# Reshaping a minibinder against an Acinetobacter DUF2147 protein

Our target is a DUF2147 domain-containing protein from Acinetobacter.

Target sequence: MYRKFLKPISILGIALLSNYSFANIDPLIGKWRTIDERTGYSLSDIQISKMKDGSYKATIIEIRAAPGAPLVSTCTQCKGQFKNKPLVGFLTLYNLKASSKNKLEFSNGTYRDPKTGLEYKSHVRLSNNGKHLSLRNTLPNSTIGRNLTWVKY

Starting binder sequence: GALAAFSPFEILVRFMERMDEETRREFERALAEEAGGELAETVRRLAESGRFFSPAARAERIAILDDLSPEQLERLRARFADRIEERLREE

Structure prediction before any mutation:
Amino acid sequence: MYRKFLKPISILGIALLSNYSFANIDPLIGKWRTIDERTGYSLSDIQISKMKDGSYKATIIEIRAAPGAPLVSTCTQCKGQFKNKPLVGFLTLYNLKASSKNKLEFSNGTYRDPKTGLEYKSHVRLSNNGKHLSLRNTLPNSTIGRNLTWVKY
Amino acid sequence: GALAAFSPFEILVRFMERMDEETRREFERALAEEAGGELAETVRRLAESGRFFSPAARAERIAILDDLSPEQLERLRARFADRIEERLREE
């Protein structure tokens, strides 16, 4: 057997890779598509990011019209400060915290519906493969609510 | 017309803002009939207490509508079509 070439580039390359390997490894952080549960269309894209206090937020980064419908670009059914607020840039989820009991669960978030401005208490489960989020959004002190699914892309 | 561009959900949310008292009571009954099950019981309880159309219950009535299927929403919209046209056409 022969020669093994030991290359200096391996040491430098390892150091560079080590510097990059720690950034953005959080499976929740990234881009997600919303899925309309009734039609199956994706009407928006979401960016999830982590804040200084360790909580997560989600902001709408893109919107689309359903086939045959006009583009809805603002919160037309919002009241108060969110009346007619642009949907691109809309903070739709915030204060979401990782569960100490389960790495796939996140709780105590506030979901703000971009259609109406209504705020829900949000519990989120990340799928085992990291590609789906299930959001259970309920009104405060209520079982009234709905489930949402976001898909990573 | 402009209403044709909106989903049954969006139309019904707008319509709930424009109802007189007689229409509100009719709508509460129609919504309960359409929803069925535990959701209908929730609607009836809110209606009987006089709370369904209160300002404090806006989130509940919208969330209840939002839990209906597209077919349920369309049937509900169709039951009120003439009054919807009357109340929303001017807008």
């Amino acid at each position: 057997m022969y020669r093994k070439f030991l290359k200096p580039i391996s040491i430098l390359g390892i150091a560079l890779l080590s510097n990059y390997s720690f950034a953005n490894i959080d499976p929740l952080i990234g881009k997600w598509r919303t899925i309309d549960e009734r039609t199956g269309y994706s009407l928006s894209d979401i960016q999830i990011s982590k804040m200084k206090d360790g909580s997560y937020k989600a902001t709408i980064i893109e919107i689309r019209a359903a086939p045959g419908a006009p583009l809805v670009s603002t919160c037309t059914q919002c009241k108060g400060q969110f009346k007619n607020k642009p949907l691109v840039g809309f903070l739709t989820l915030y204060n979401l915290k990782a569960s100490s009991k389960n790495k796939l669960e996140f709780s105590n978030g506030t979901y703000r519906d971009p259609k109406t401005g209504l705020e829900y208490k949000s519990h989120v489960r990340l799928s085992n493969n990291g590609k789906h989020l299930s959001l259970r959004n309920t009104l405060p002190n209520s079982t009234i609510g709905r489930n949402l699914t976001w898909v990573k892309y | 017309g402009a209403l044709a561009a909106f989903s049954p959900f969006e139309i019904l949310v707008r319509f709930m803002e424009r109802m007189d008292e007689e229409t509100r009571r009719e709508f509460e009954r129609a919504l309960a009939e359409e929803a069925g099950g535990e959701l209908a019981e929730t609607v009836r309880r809110l209606a009987e207490s006089g709370r369904f159309f209160s300002p404090a219950a806006r989130a509940e009535r919208i969330a209840i509508l939002d839990d209906l299927s597209p077919e349920q929403l369309e049937r509900l919209r169709a039951r009120f079509a003439d009054r919807i046209e009357e109340r929303l056409r001017e807008e």

The structures and binding effects here are model predictions, so experiments might show something different.

## L to D at position 39, A to P at position 59

If we engineer these two replacements into the binder, the target is predicted to find it a tighter partner. On binder helix 4, P59 rests against target L118 and L139, as alanine did. On helix 3, D39 grazes target I144, where leucine had no lasting contact. Binder F9 and I62 now meet target K115 and T116, respectively, and binder D66 gains a backbone hydrogen bond to target R146.

Proline's rigid, nonpolar ring may suit those leucines, but we cannot divide the credit. Both replacements enter the parent sequence, our best design so far and the base for the next step.

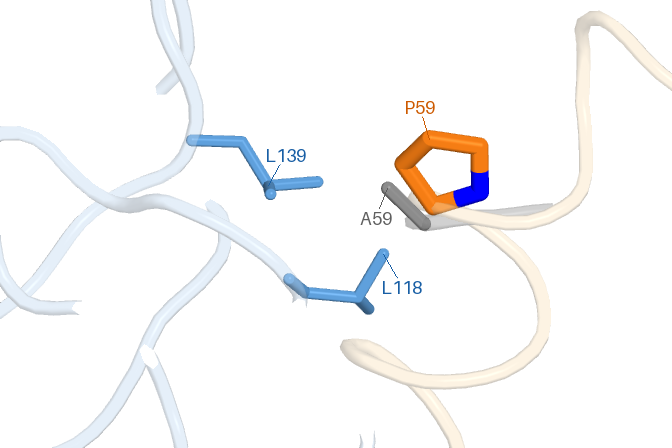
A to P at position 59 beside target L118 and L139, with the old side chain gray, the new one orange and target residues blue. Here and below, any dashes link polar atoms that lie close in one sampled model; the text follows the consensus of the predictions, so the two can differ.

## F to E at position 9, D to E at position 66

This pair renders the binder far less potent in predicted binding. In the parent, binder F9 lies against target K115 and T116, while binder D66 forms salt bridges with target K115 and R146. The variant cannot be placed reliably, so we have no new contacts to read. Losing the ring or lengthening the acid could be responsible, and we keep the parent.

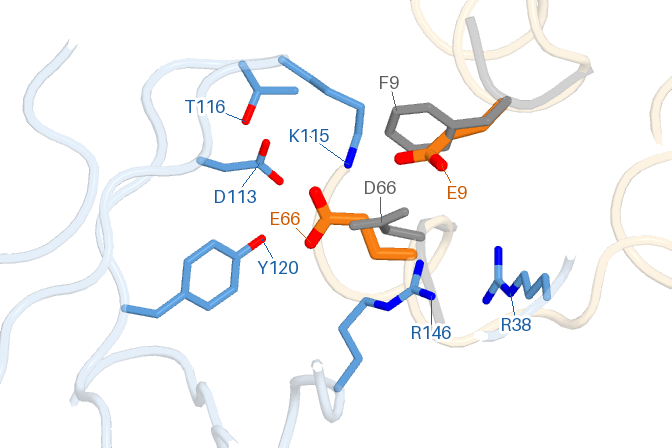
F to E at position 9 and D to E at position 66, overlaid on the parent's pose near target K115, T116 and R146.

## A to W at position 5, R to I at position 14

With these replacements, the modelled complex seems much more loosely bound. Binder A5, in a loop, touched target P70, and R14 on helix 1 only brushed target T76 and Q77. Now no dependable arrangement emerges. Tryptophan may be too bulky, or the arginine may matter more than it appears to. We take neither forward.

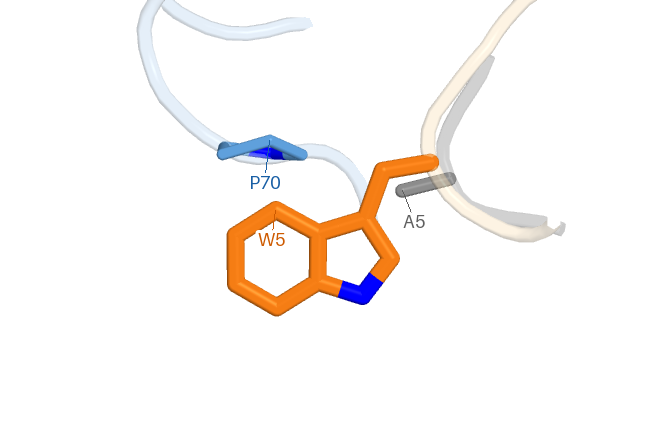
A to W at position 5, overlaid on the parent's pose beside target P70.

## D to E at position 39, E to R at position 60

Introducing this pair is predicted to lower binding sharply. Binder D39 skimmed target I144 and binder E60 leaned on target L139, but the variant's placement is uncertain. Reversing a charge on helix 4 could be unwelcome at a site rich in lysine and arginine, although the longer acid at position 39 may contribute. The parent stays.

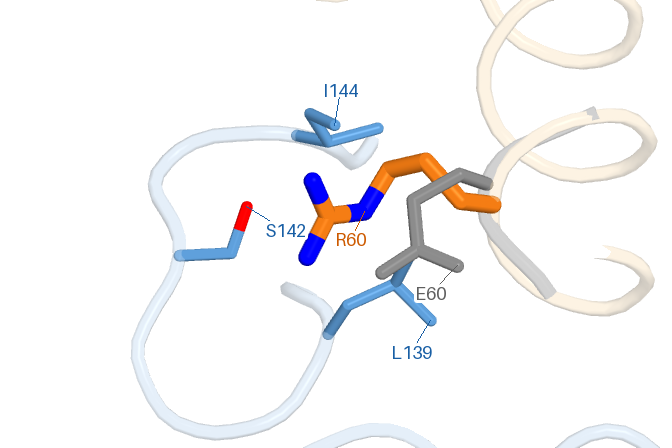
E to R at position 60, superimposed on the parent's pose near target L139, S142 and I144.

## R to M at position 14, D to E at position 66

Relative to the parent sequence, these replacements make the computed interaction weaker. We get no trustworthy pose, and we drop both. Methionine removes the binder's charge near target T76 and Q77. Glutamate keeps the charge that paired with target K115 and R146, but holds it one carbon farther out, perhaps spoiling the fit.

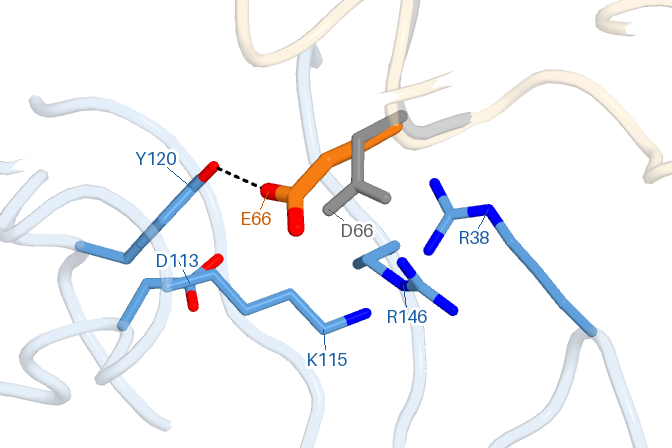
D to E at position 66 among target R38, D113, K115, Y120 and R146.

## E to T at position 17, D to E at position 66

Given these replacements, we expect the variant to fall far short of the parent in binding. Binder E17 made a salt bridge with target K79, which short, neutral threonine cannot reproduce. The new pose is unresolved, and the parent stands. Glutamate at position 66 has now appeared in three setbacks, which makes it suspect, though it always had company.

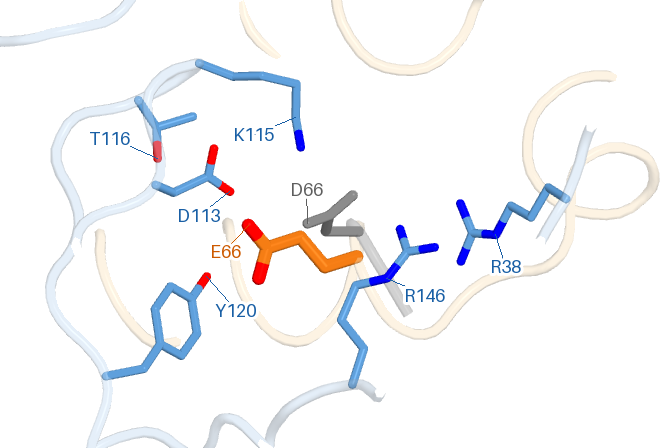
D to E at position 66, overlaid on the parent's pose near target R38, D113, K115 and R146.

## R to N at position 14

If we build in R to N at position 14 alone, the target is predicted to find the binder a far looser partner. Binder R14 made only glancing contact with target T76 and Q77, yet with asparagine the binder has no reliable placement. The contacts do not explain so large an effect. We keep the arginine.

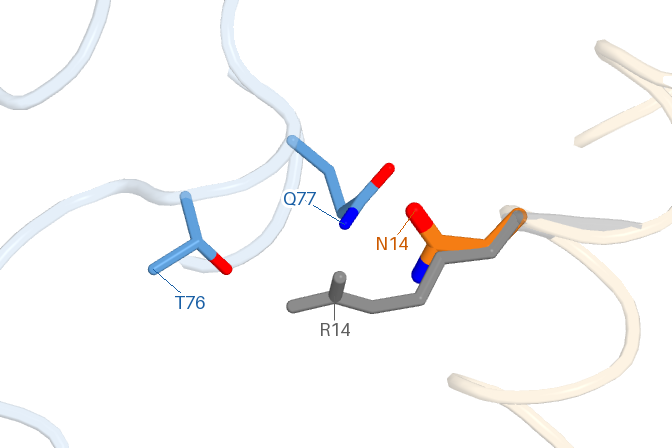
R to N at position 14, set on the parent's pose beside target T76 and Q77.

## F to W at position 9, P to W at position 59

The two tryptophans render the binder much less potent in modelled binding. Binder F9 fitted against target K115 and T116, and binder P59 against target L118 and L139. The variant settles into no convincing pose. Larger rings could crowd either spot, and this step cannot tell us which, so we discard both.

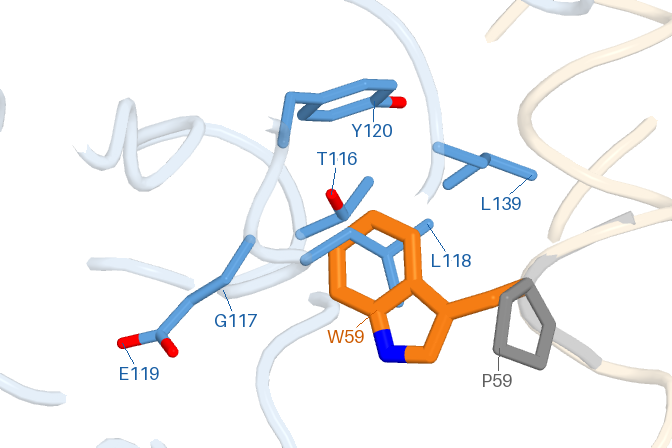
P to W at position 59, overlaid on the parent's pose near target T116, L118, Y120 and L139.

## D to N at position 66

With D to N at position 66, the predicted complex seems far more loosely bound. Asparagine is nearly the same size as aspartate but neutral, so it cannot keep the salt bridges to target K115 and R146, and the pose becomes uncertain. Because this replacement comes alone, we can infer that the negative charge matters, even with the target's acidic D113 nearby. Aspartate stays.

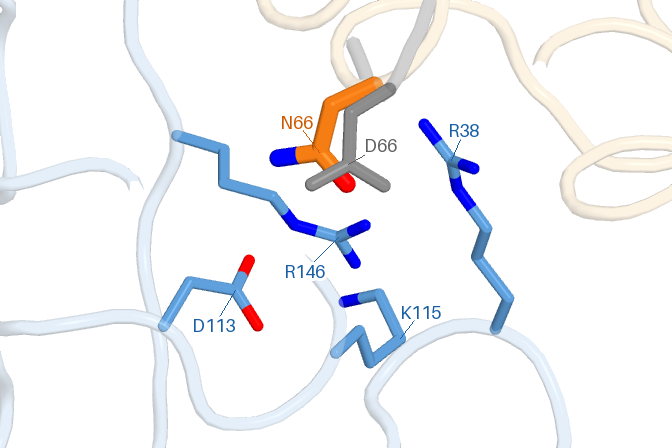
D to N at position 66, superimposed on the parent's pose among target R38, D113, K115 and R146.

## D to N at position 67

Introducing D to N at position 67 is predicted to raise binding greatly. Binder D67, on helix 4, hardly reached target G145 and R146, whereas N67 hydrogen-bonds to the backbone of G145, in a target strand. Elsewhere, binder E10 gains a hydrogen bond to target T76 and contact with Q77, while binder R58 loses its bond to the Q77 backbone.

An amide can donate a hydrogen bond and a carboxylate cannot, which plausibly explains why neighbouring positions respond so differently to the same chemistry. N67 joins the parent sequence.

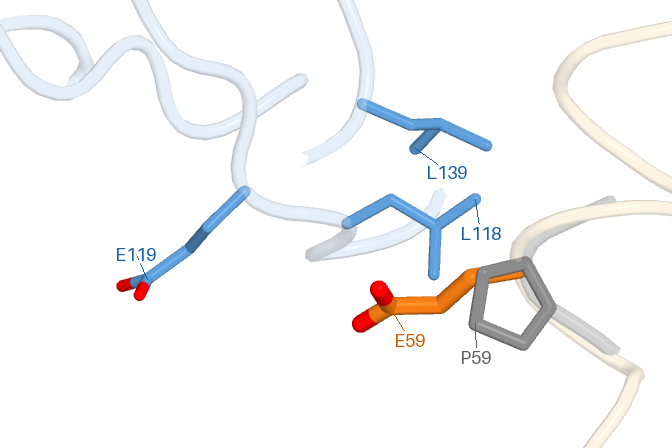
P to E at position 59, overlaid on the parent's pose near target L118, E119 and L139.

That replacement belongs to a separate step, made just before N67 enters the parent, so we need to put it in its place.

## F to Y at position 9, P to E at position 59

Relative to the parent that still carries D67, this pair makes the computed interaction far weaker. Tyrosine adds a hydroxyl to the ring that met target K115 and T116, and glutamate puts a charge where proline met target L118 and L139. No reliable pose results. A charge against leucines seems costly, but either replacement could be at fault. Neither is kept, and the parent we continue from is the one with N67.

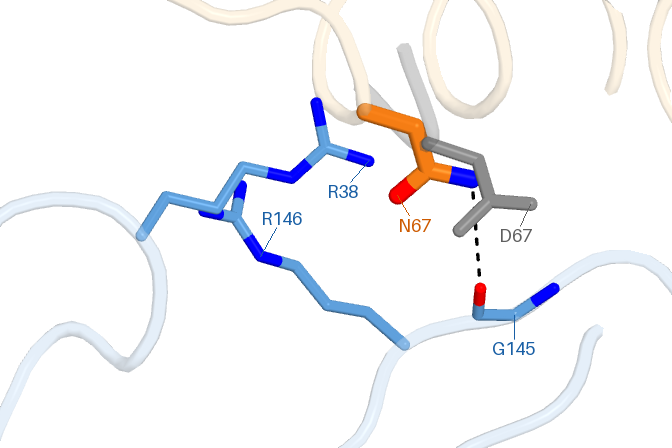
D to N at position 67 beside target R38, G145 and R146.

## E to Y at position 10, D to K at position 66

Given these replacements, the variant is expected to bind far less well than the parent. Binder E10 hydrogen-bonded to target T76, and binder D66 paired with target K115 and R146. The variant's placement is unclear. Lysine would probably be repelled by those positive partners, and tyrosine may disturb helix 1's contacts too. We keep neither.

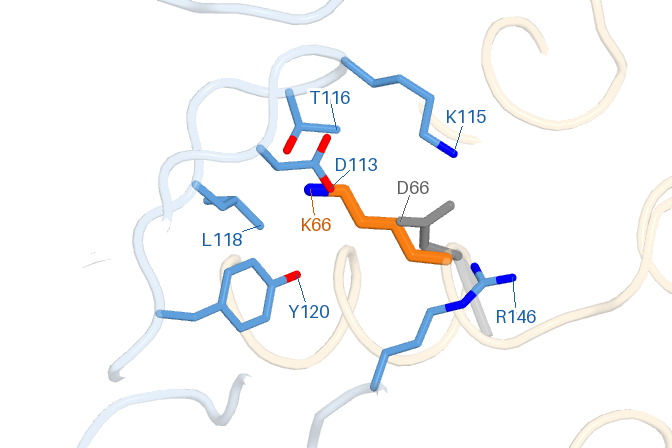
D to K at position 66, set on the parent's pose near target D113, K115 and R146.

## T to Y at position 42, N to D at position 67

If both go into the binder, the target is predicted to find it a much looser partner. On helix 3, Y42 touches target I144 as threonine did, but D67 gives up the bond to the target's G145 backbone. Binder E60 gains a hydrogen bond to target S142, while binder V13, E17 and A63 lose contact with target Q77, K79 and L139, respectively. Undoing the asparagine likely explains much of the loss, given its effect alone. The parent stays.

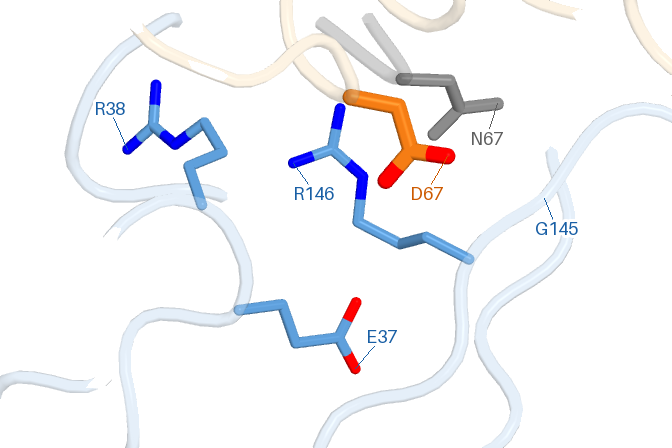
N to D at position 67 near target E37, R38, G145 and R146.

## D to T at position 39, L to W at position 68

These replacements render the binder less potent in predicted binding. In a binder loop, W68 makes a backbone hydrogen bond to target R38, which leucine only grazed, and binder R58 regains its bond to target Q77. However, binder positions 39 and 64 both lose touch with target I144. Uncovering that hydrophobic side chain may outweigh the new bonds. We leave both replacements behind.

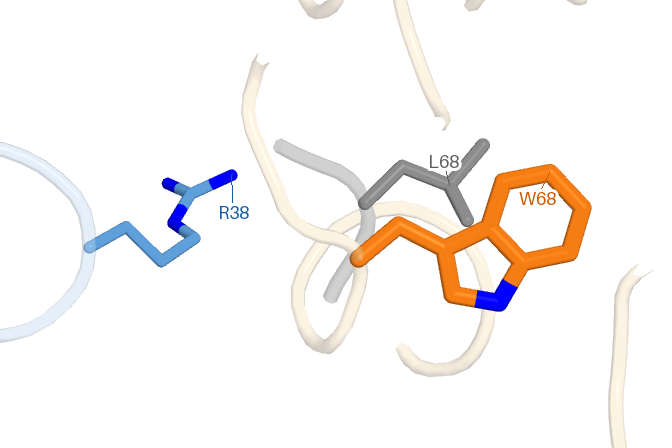
L to W at position 68 beside target R38.

## D to W at position 66

With D to W at position 66, the modelled complex seems far more loosely bound. A bulky, neutral ring replaces the small acid that bridged target K115 and R146, and no credible pose remains. As with asparagine here, lost charge is a likely cause, perhaps compounded by crowding. We retain the aspartate.

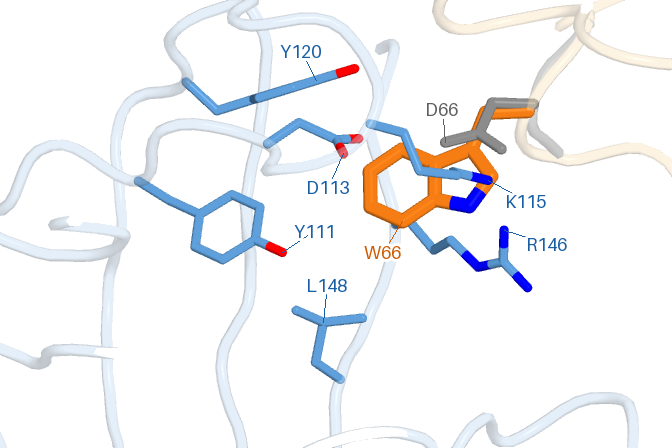
D to W at position 66, overlaid on the parent's pose near target D113, K115, Y120 and R146.

## E to D at position 38, E to I at position 60

Introducing this pair is expected to lower binding steeply. Binder E38 just reached target T143, and binder E60 lay against target L139 and I144. Isoleucine might look suited to those nonpolar neighbours, yet the variant cannot be positioned with confidence. The contacts offer no clear reason, and the parent stands.

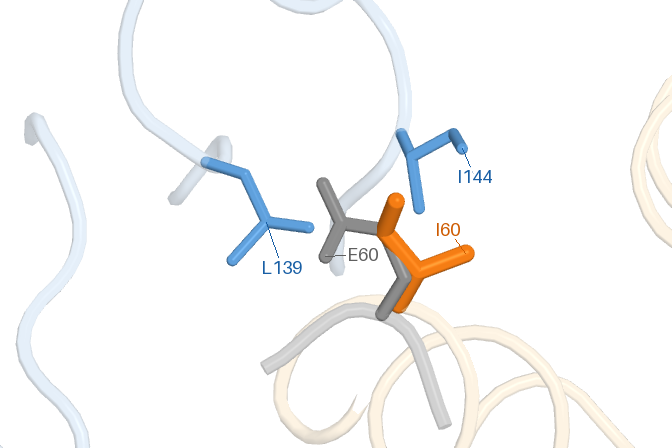
E to I at position 60 beside target L139 and I144.

## V to A at position 13

Relative to the parent sequence, V to A at position 13 leaves the predicted interaction about as strong. On helix 1, alanine still meets target Q77, suggesting that valine's extra bulk is dispensable. Binder R58 recovers its bond to the Q77 backbone, while binder E10 stops resting against that residue. With no clear gain, we keep valine.

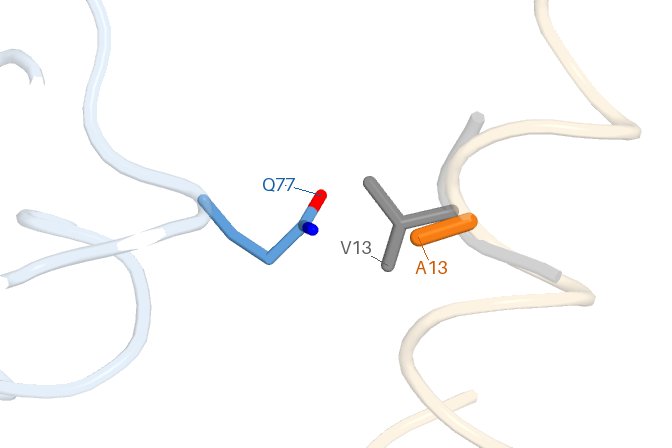
V to A at position 13 beside target Q77.

## F to L at position 6, E to A at position 71

Given these replacements, the variant is expected to surpass the parent in binding. Neither position, one in a loop and the other on helix 5, contacts the target steadily before or after. Binder E10 gains a hydrogen bond to target Q77, while binder V13 and E60 lose contact with target Q77 and I144, respectively. The effect may be indirect, and the contacts do not settle its cause. We carry both forward.

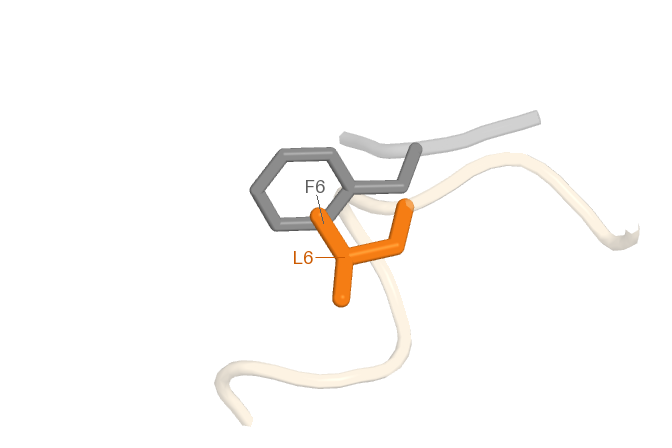
F to L at position 6, with no target residue close enough to be drawn.

## What this target wants from a binder

Our best design carries L6, D39, P59, N67 and A71. It is predicted to bind far better than the starting design, with a confidently modelled interface.

Its sequence is: GALAALSPFEILVRFMERMDEETRREFERALAEEAGGEDAETVRRLAESGRFFSPAARPERIAILDNLSPAQLERLRARFADRIEERLREE

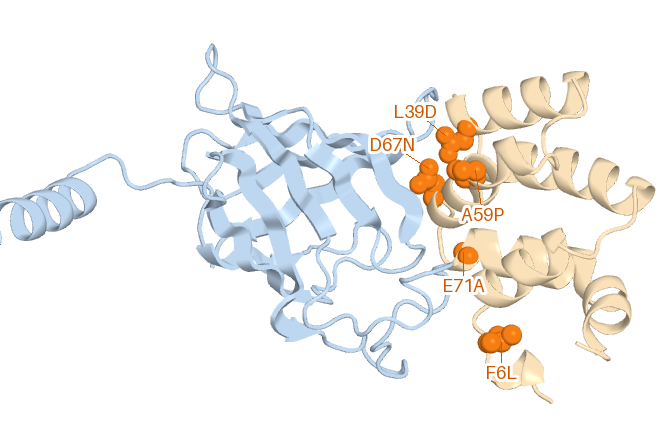
The whole final complex, with the target pale blue, the binder pale orange and side chains that differ from the start as orange spheres.

Above all, the predictions favor a short acid beside a neutral amide on helix 4. Binder D66 forms salt bridges with target R38, K115 and R146, while binder N67 hydrogen-bonds to the target's G145 backbone.

Around that pair, they favor modestly sized nonpolar side chains. Binder P59, I62, A63 and I64 cover target L118, Y120, L139 and I144, with binder D39 and T42 also meeting I144. Helix 1 supplies the aromatic F9 against target Q77, K115 and T116, plus two acids: E10 for target T76 and Q77, and E17 for target K79.

The predictions argue most clearly against neutralizing binder D66, restoring aspartate at position 67, or exchanging R14 for asparagine. They also discourage glutamate or lysine at position 66, bulk or charge at position 59, and replacing F9 or E60, though those warnings rest on paired replacements.